The target is an OmpR/PhoB-type domain-containing protein from Alphaproteobacteria, possibly just one domain of it, and the starting design is a 69-residue minibinder.

Target sequence: MRIAIIGGTTLLKCALEQVPSLKSFNIEFFEESGIISGHPDLCIFNEVIPQTVKDNQIVISAKFKADLSKPFKLISLVELIIDKLNQKIYAINKVKFFPSKRTLELEGNIIILTEKEAKLILYLVNNYPRGIPKSELLKEIWEYSTGTETSTVEVHLSRLKQKLIESSFPDFLTYKNKFLYIEI

Starting design: GMSYEEKLKEILKLVKENKYAEASEIINSLSPEDAKKLQKFLEELQKKDGEIFQKIMKIIAKGYFFFVQ

Predicted starting complex, target first:
């Protein structure tokens, strides 16, 4: 998931970059007049009035009506970010991914994901179209030390693919040369 | 109670001694007015002492209760 922060301060930038619950997100900071590249999943406007209403935005201000009024506790912003992103539903081809429910849904069929499976899929959609190397997956999803030799990725991927097959879901995961790709 | 200047001195002492839990208690107890003063100090500190700045920011991020201006 990509988060764009428009008009951020140095302190806010540094604080959010170190929040553990936000580490899985790609946070990009833009000046008020900066051009936002791509299509962020959430826009945060610090002391900036958004020019258009966006589906997923947070407005912060001390000076005008906002979603968060300054001064605020950092936890209030973190919780609001998480709430806004958890309301997001991802389309993986015809499959709907619900991170908050840990489910995949297709034409009335529902797959319930484990915590690790949901975290894996969320990581892949947040980094699409990049293929993710096995070593990165071991570190980010299972918190293994660098250089650990294990079949954990392959075992969990085999189980997840079996769930997809058994429920007649498309196989949207490709593992090739120790890189994992998601097909959206 | 302690003045902001006294709290800042204690925060810096505790951080330099790697006593992060104690520093966190002081940081998280700051009033909005004192938090504003600390934020201004941190903006200058980033340019002068990056190591201490990063230690304080780590405490703030883990504590969740620091007031952001």
């Amino acid at each position: 998931m990509r988060i764009a922060i428009i008009g951020g301060t140095t302190l806010l930038k540094c604080a959010l970059e170190q929040v553990p619950s936000l580490k899985s997100f790609n946070i990009e900071f833009f000046e008020e007049s900066g051009i936002i590249s791509g299509h962020p999943d959430l826009c945060i406007f610090n002391e900036v009035i958004p020019q258009t209403v966006k589906d997923n935005q947070i407005v912060i201000s001390a000076k005008f009506k906002a979603d968060l009024s300054k001064p605020f506790k950092l936890i209030s912003l973190v919780e609001l970010i998480i709430d806004k992103l958890n309301q997001k539903i991802y389309a993986i081809n015809k499959v709907k991914f619900f991170p908050s429910k840990r489910t995949l849904e297709l034409e009335g069929n529902i797959i319930i994901l484990t915590e690790k499976e949901a975290k894996l899929i969320l990581y892949l959609v947040n980094n699409y179209p990049r293929g993710i190397p096995k070593s990165e997956l071991l570190k980010e999803i299972w918190e293994y030390s660098t250089g650990t030799e294990t079949s954990t990725v392959e075992v969990h991927l085999s189980r997840l693919k079996q769930k997809l097959i058994e429920s007649s879901f498309p196989d949207f995961l490709t593992y090739k040369n120790k890189f994992l790709y998601i097909e959206i | 109670g302690m003045s902001y200047e006294e709290k800042l001195k204690e925060i810096l002492k505790l951080v330099k001694e790697n006593k992060y839990a104690e520093a966190s208690e002081i940081i998280n107890s700051l009033s909005p007015e004192d938090a504003k003063k600390l934020q201004k100090f941190l903006e200058e500190l980033q340019k002068k002492d990056g190591e201490i700045f990063q230690k304080i920011m780590k405490i703030i991020a883990k504590g969740y209760f620091f007031f952001v201006q």

All structures and binding outcomes here come from computed predictions, not measurements.

The binder sits on the target through two helices and a tail. From helix 3, Q39 and L42 lean on target L11. From helix 4, F53, M57 and A61 cover target L11, C14, A15, Q18 and V19, while Q54 and K58 hydrogen-bond to target Q18. The C-terminal tail runs along target F72 to I75, pairing backbone to backbone through binder Y64, F66 and V68.

Each mutant is built on the current lead, initially this design, and its changes are kept only if it takes over as lead. Changes always refer to binder residues.

## Mutant 1: F53Y/F67Y

F53 in helix 4 rests on target C14, and F67 in the tail lies against target F72 and K73. The F53Y/F67Y variant is predicted to bind about as tightly as the starting design, which remains the lead.

Y53 only grazes target T10, L11 and C14, whereas Y67 adds target P71, as does binder P32. The added hydroxyls may both be harmless, or a loss may offset a gain.

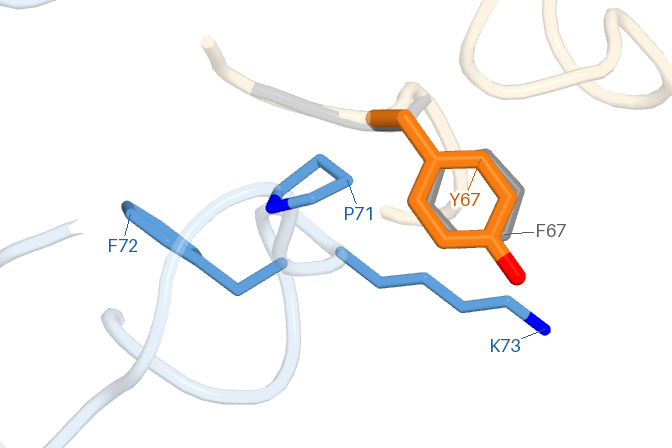
F67Y beside target P71, F72 and K73, with the old side chain gray, the new one orange and the target blue. Here and below, any dashes link polar atoms that lie close in one sampled model; the text follows the consensus of the predictions, so the two can differ.

## Mutant 2: L42Y/V68I

L42 in helix 3 touches target L11. V68 in the tail bonds to the backbone of target F72 and nestles against F72 and L74. With L42Y/V68I, affinity will probably fall sharply.

The complex cannot be placed reliably, so new contacts are unknown. Both side chains grow, and crowding at either site is plausible.

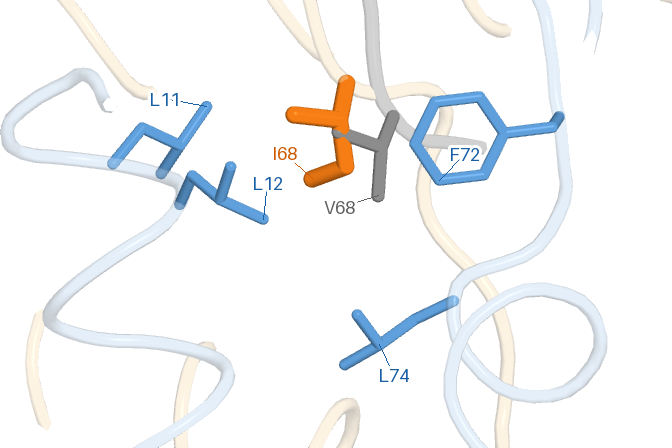
V68I with target L11, L12, F72 and L74.

## Mutant 3: F53G/V68A

F53 covers target C14, and V68 sits against target F72 and L74. After F53G/V68A, the binder is expected to hold on far more loosely than the current lead.

No dependable arrangement emerges. Both changes remove nonpolar surface, and glycine may also destabilize helix 4.

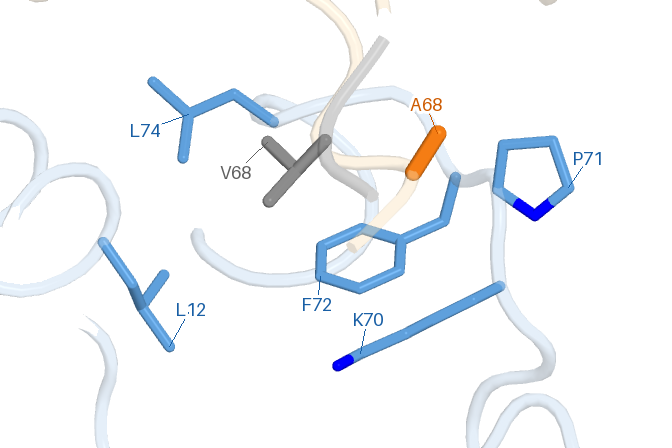
V68A, overlaid on the earlier design's pose, near target L12, K70, P71, F72 and L74.

## Mutant 4: F67Y/Q69H

F67 contacts target F72 and K73, while the terminal Q69 only brushes target K70 and P71. The F67Y/Q69H variant looks, in the model, like a far better binder and becomes the current lead.

Y67 extends to target P71, and H69 lies against the same proline while making a backbone hydrogen bond with target K70. Binder A61 gains target A15, and binder F66 and V68 reach target L11 as L42 lets go of it. Flat rings pack well against proline, so these two may secure the tail's end. F67Y brought no net gain alongside F53Y, which hints at a role for H69 without isolating it.

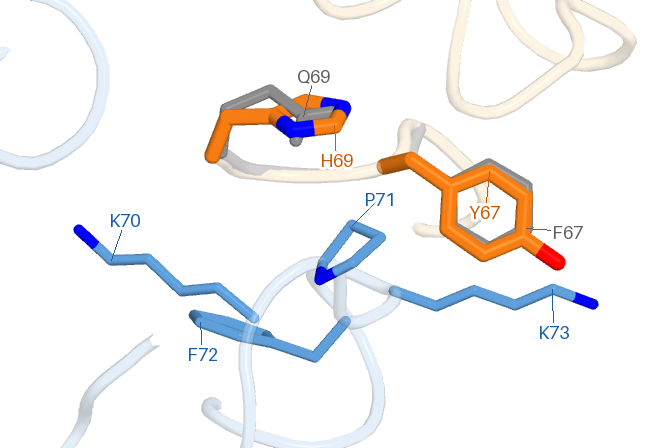
F67Y/Q69H along target K70, P71, F72 and K73.

## Mutant 5: Y64E/F66K

In the tail, Y64 touches target V19 and I75 and pairs with the backbone of L74 and I75. F66 touches target L11 and bonds to the L74 backbone. The Y64E/F66K form is predicted to perform far worse than the current lead.

The binder shifts: E64 meets target F72, K66 meets target P71, and their backbone bonds disappear. Binder A61 leaves target A15 and V19, and Y67 leaves P71, though binder L42 and F53 pick up L11. Charged side chains probably cannot hold the tail in register on this nonpolar surface.

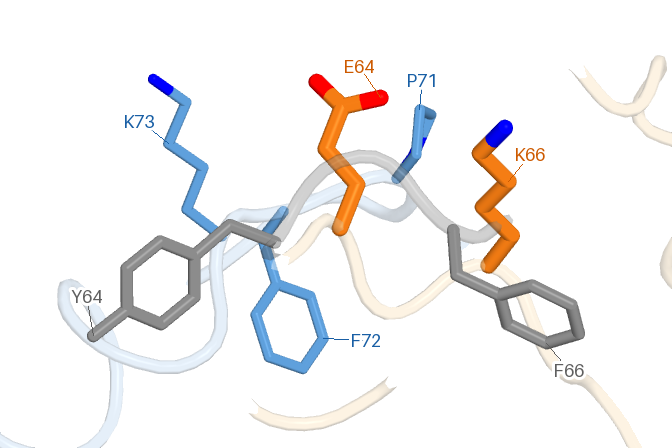
Y64E/F66K near target P71, F72 and K73, with the old binder overlaid on the new pose.

## Mutant 6: F66Y/V68Q

F66 and V68 both touch target L11 and pair with the target backbone, and V68 also contacts target F72 and L74. Our model suggests that F66Y/V68Q severely hinders recognition of the target.

The binder's placement becomes uncertain. Both changes bring polar groups into a greasy patch, where they may shed water without finding hydrogen-bond partners.

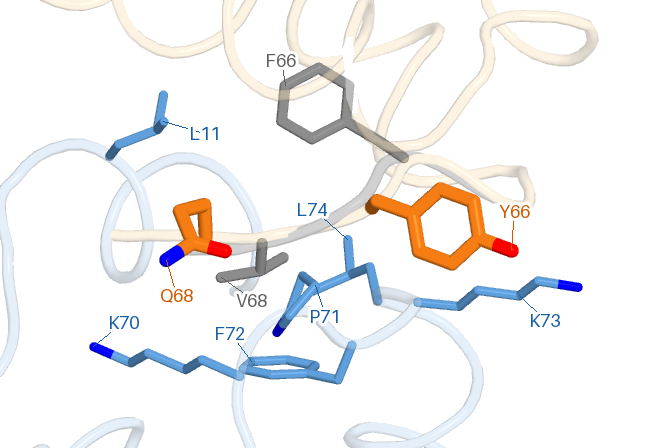
F66Y/V68Q with target L11 and K70 through L74.

## Mutant 7: F65D/H69K

In the tail, F65 skims target K73, and H69 engages target K70 and P71. The F65D/H69K variant is predicted to bind far less tightly than the current lead.

There is no trustworthy pose to inspect. Aspartate might seem a natural partner for K73, but it tends to disfavor extended strands, while K69 trades a ring for a positive charge near target K70. Either could contribute.

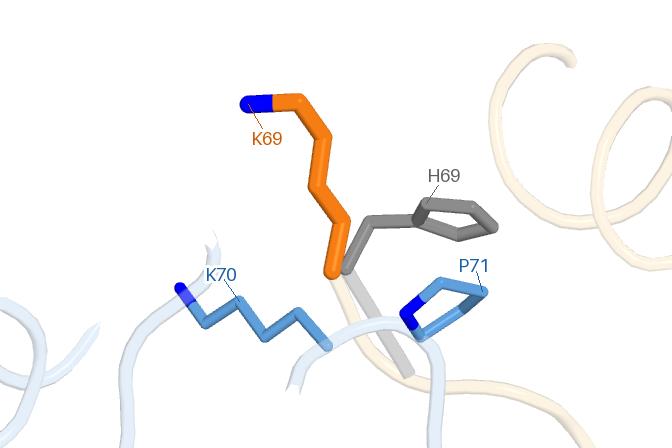
H69K, overlaid on the earlier design's pose, beside target K70 and P71.

## Mutant 8: F65Y/Y67V

F65 has only slight contact with target K73, whereas Y67 spans target P71, F72 and K73. With F65Y/Y67V, affinity is expected to drop steeply.

Y65 remains marginal, and V67 retains only P71. Binder A61 loses target A15, and V68 loses target L11 as L42 regains it. The likelier cause is that valine is too short to cover the loop as a ring does.

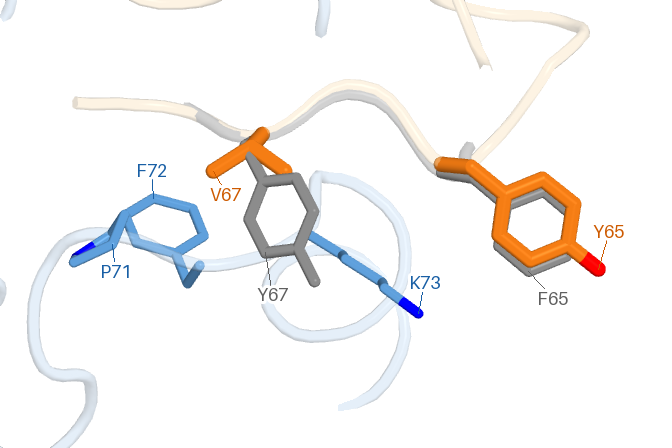
F65Y/Y67V beside target P71, F72 and K73.

## Mutant 9: E43D/F53L

E43 in helix 3 has no consistent target contact, and F53 now touches target T10 and C14. After E43D/F53L, the binder is predicted to grip more loosely than the current lead.

L53 keeps T10 but loses C14. Binder D43 and Q46 both hydrogen-bond to target T10, and binder I60 reaches target L11. These additions apparently fail to replace the ring's cover of C14, perhaps because exposed hydrogen bonds compete with water.

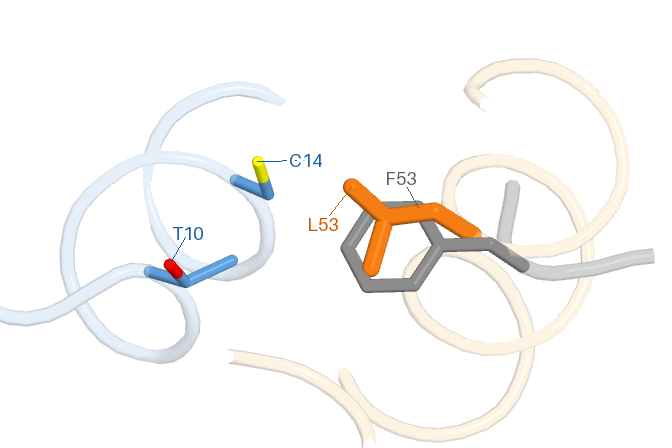
F53L with target T10 and C14.

## Mutant 10: M57V/F65Q

M57 in helix 4 reaches target L11, C14 and A15, and F65 grazes target K73. The M57V/F65Q variant looks like a better binder in the prediction and becomes the current lead, retaining Y67 and H69.

V57 keeps C14 and A15, although both it and binder V68 lose target L11. Q65 hydrogen-bonds to target K73. Glutamine plausibly suits this lysine better than an underused ring, and compact valine has less flexibility to lose than methionine. Their separate contributions are unresolved.

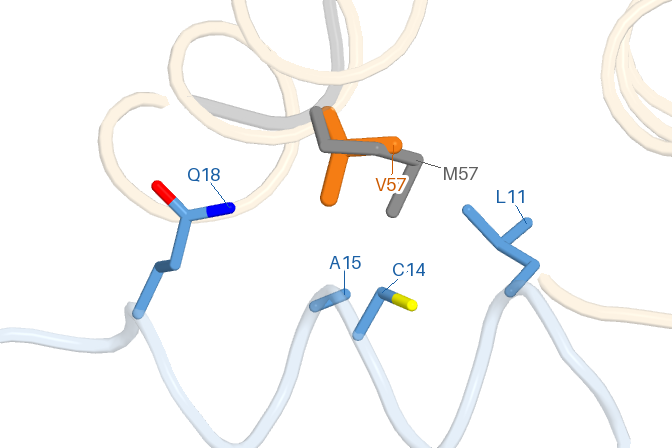
M57V with target L11, C14, A15 and Q18.

## Mutant 11: L42R/K58L

L42 in helix 3 now only brushes target L11, and K58 in helix 4 only brushes target Q18. The L42R/K58L form is computed to perform far worse than the current lead.

The model settles on no reliable complex, and such light contacts do not explain why. L42 may support the binder's own fold, since both substitutions tried there accompany large predicted losses.

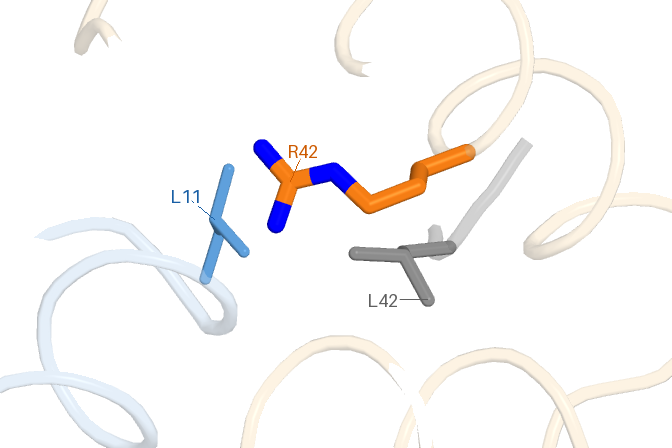
L42R beside target L11.

## Mutant 12: Q39E/Q65F

Q39 in helix 3 leans on target L11, and Q65 hydrogen-bonds to target K73. Our model suggests that Q39E/Q65F hinders recognition.

E39 still touches L11, and F65 contacts K73 without the hydrogen bond. Binder F53 loses target T10, and Y64 loses target V78. This fits a useful role for Q65, though placing a charge beside L11 could also be costly.

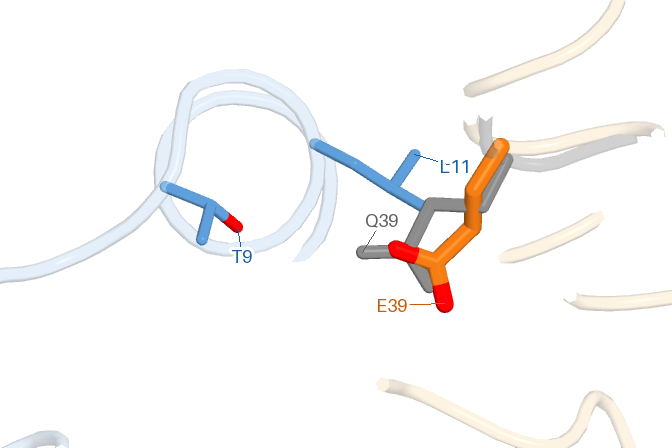
Q39E near target T9 and L11.

## Mutant 13: F53T/A61Y

In helix 4, F53 covers target T10 and C14, while A61 fits against target A15, Q18 and V19. The F53T/A61Y variant is predicted to bind much less tightly than the current lead.

Its position on the target is unresolved. Threonine offers less cover than a ring, and tyrosine may be too bulky where the helices approach closely.

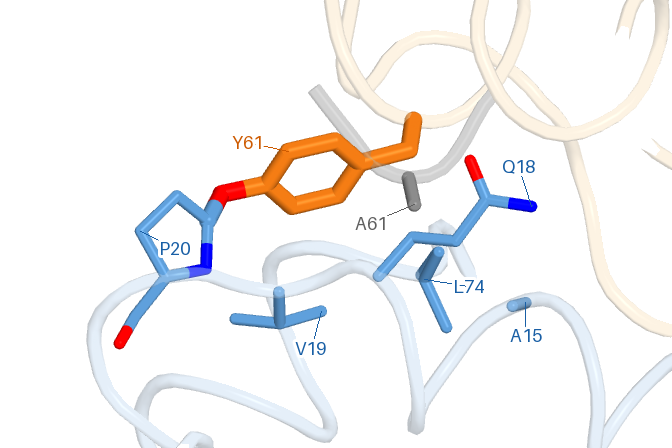
A61Y among target A15, Q18, V19, P20 and L74.

## Mutant 14: A61Y/Y64V

A61 faces target A15, Q18 and V19. Y64 lies across target V19, I75 and V78 and pairs with the L74 and I75 backbone. With A61Y/Y64V, affinity will probably decrease greatly.

Again no credible pose appears. Shrinking residue 64 does not seem to compensate for enlarging 61. Both A61Y mutants fare poorly in the model, consistent with limited room, although each carries another potentially damaging change.

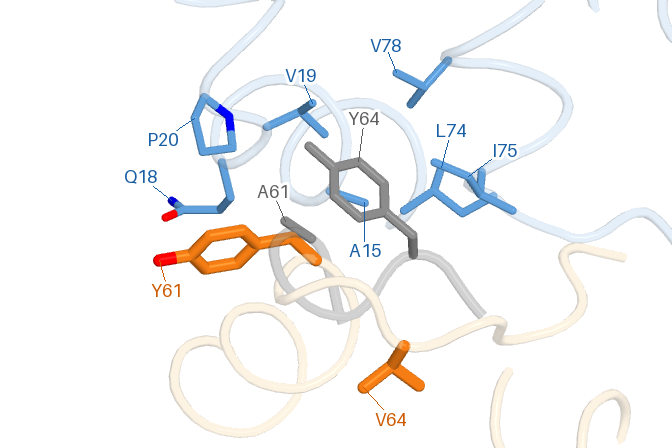
A61Y/Y64V with target A15, Q18, V19, P20, L74, I75 and V78.

## Mutant 15: I60V/V68P

I60 in helix 4 lightly touches target L11 and L74. V68 contacts target F72 and L74 and bonds to the F72 backbone. After I60V/V68P, the binder is expected to hold on far more weakly than the current lead.

The docking is too uncertain to read. Proline lacks a backbone NH and could disrupt the pairing with F72, while valine at 60 may loosen the packing.

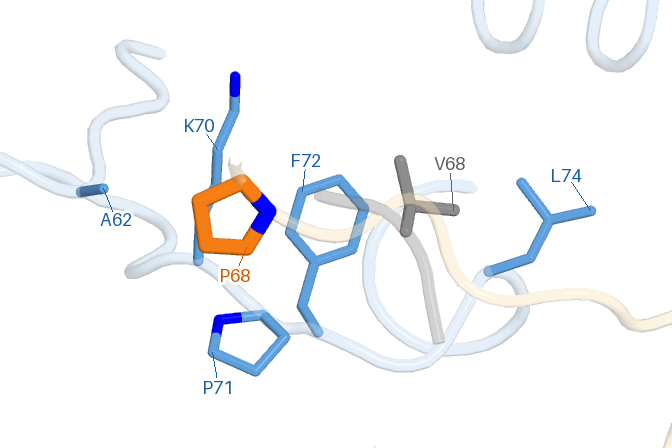
V68P, overlaid on the earlier design's pose, near target A62, K70, P71, F72 and L74.

## Mutant 16: F66W/Y67F

F66 touches target L11 and bonds to the L74 backbone, and Y67 spans target P71 to K73. The F66W/Y67F variant looks like a far worse binder in the prediction.

W66 preserves the old contacts, but F67 misses target F72. Binder A61 loses target V19, and Y64 loses target V78 and its L74 backbone bond, while L42 regains target L11. The larger indole may pry neighboring residues away, though the missing hydroxyl at 67 could also matter.

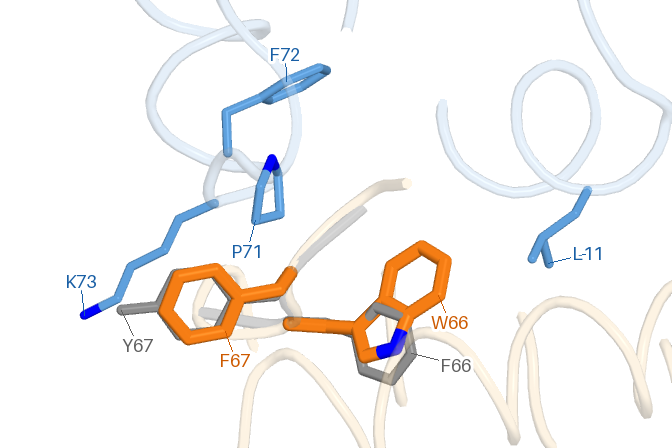
F66W/Y67F with target L11, P71, F72 and K73.

## What this target wants

The best design overall is mutant 10, carrying M57V/F65Q/Y67 and H69 from the changes M57V/F65Q and F67Y/Q69H. It is predicted to bind far better than the starting design, with a confidently modelled interface.

Final design: GMSYEEKLKEILKLVKENKYAEASEIINSLSPEDAKKLQKFLEELQKKDGEIFQKIVKIIAKGYQFYVH

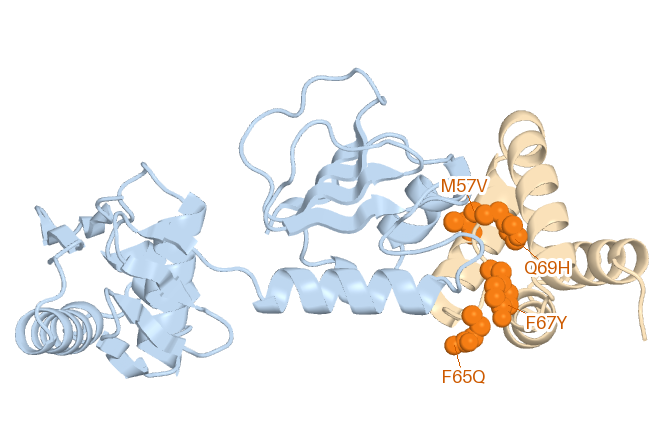
The final complex, with the target pale blue, the binder pale orange and side chains that differ from the start as orange spheres.

The predictions favor a tail that pairs with the backbone of target F72, L74 and I75 and covers the nonpolar surface alongside. That means tyrosine at binder 64 against target V19, I75 and V78, phenylalanine at 66 against L11, and valine at 68 against F72 and L74. They also favor glutamine at 65 to hydrogen-bond with target K73, and rings at 67 and 69, here tyrosine and histidine, around target P71.

On helix 4, they favor an aromatic residue at 53 by target T10 and C14, a compact nonpolar one at 57 over C14 and A15, and alanine at 61. Binder Q54 bonds to target Q18, and Q39 in helix 3 rests on target L11.

Because changes came in pairs, individual preferences remain inferences. The predictions argue against charges at binder 64 and 66, extra bulk at 61 and 66, small side chains at 53 and 67, and replacing L42. At 68, larger, smaller, polar and proline replacements all accompany large predicted losses, so valine is the choice to keep.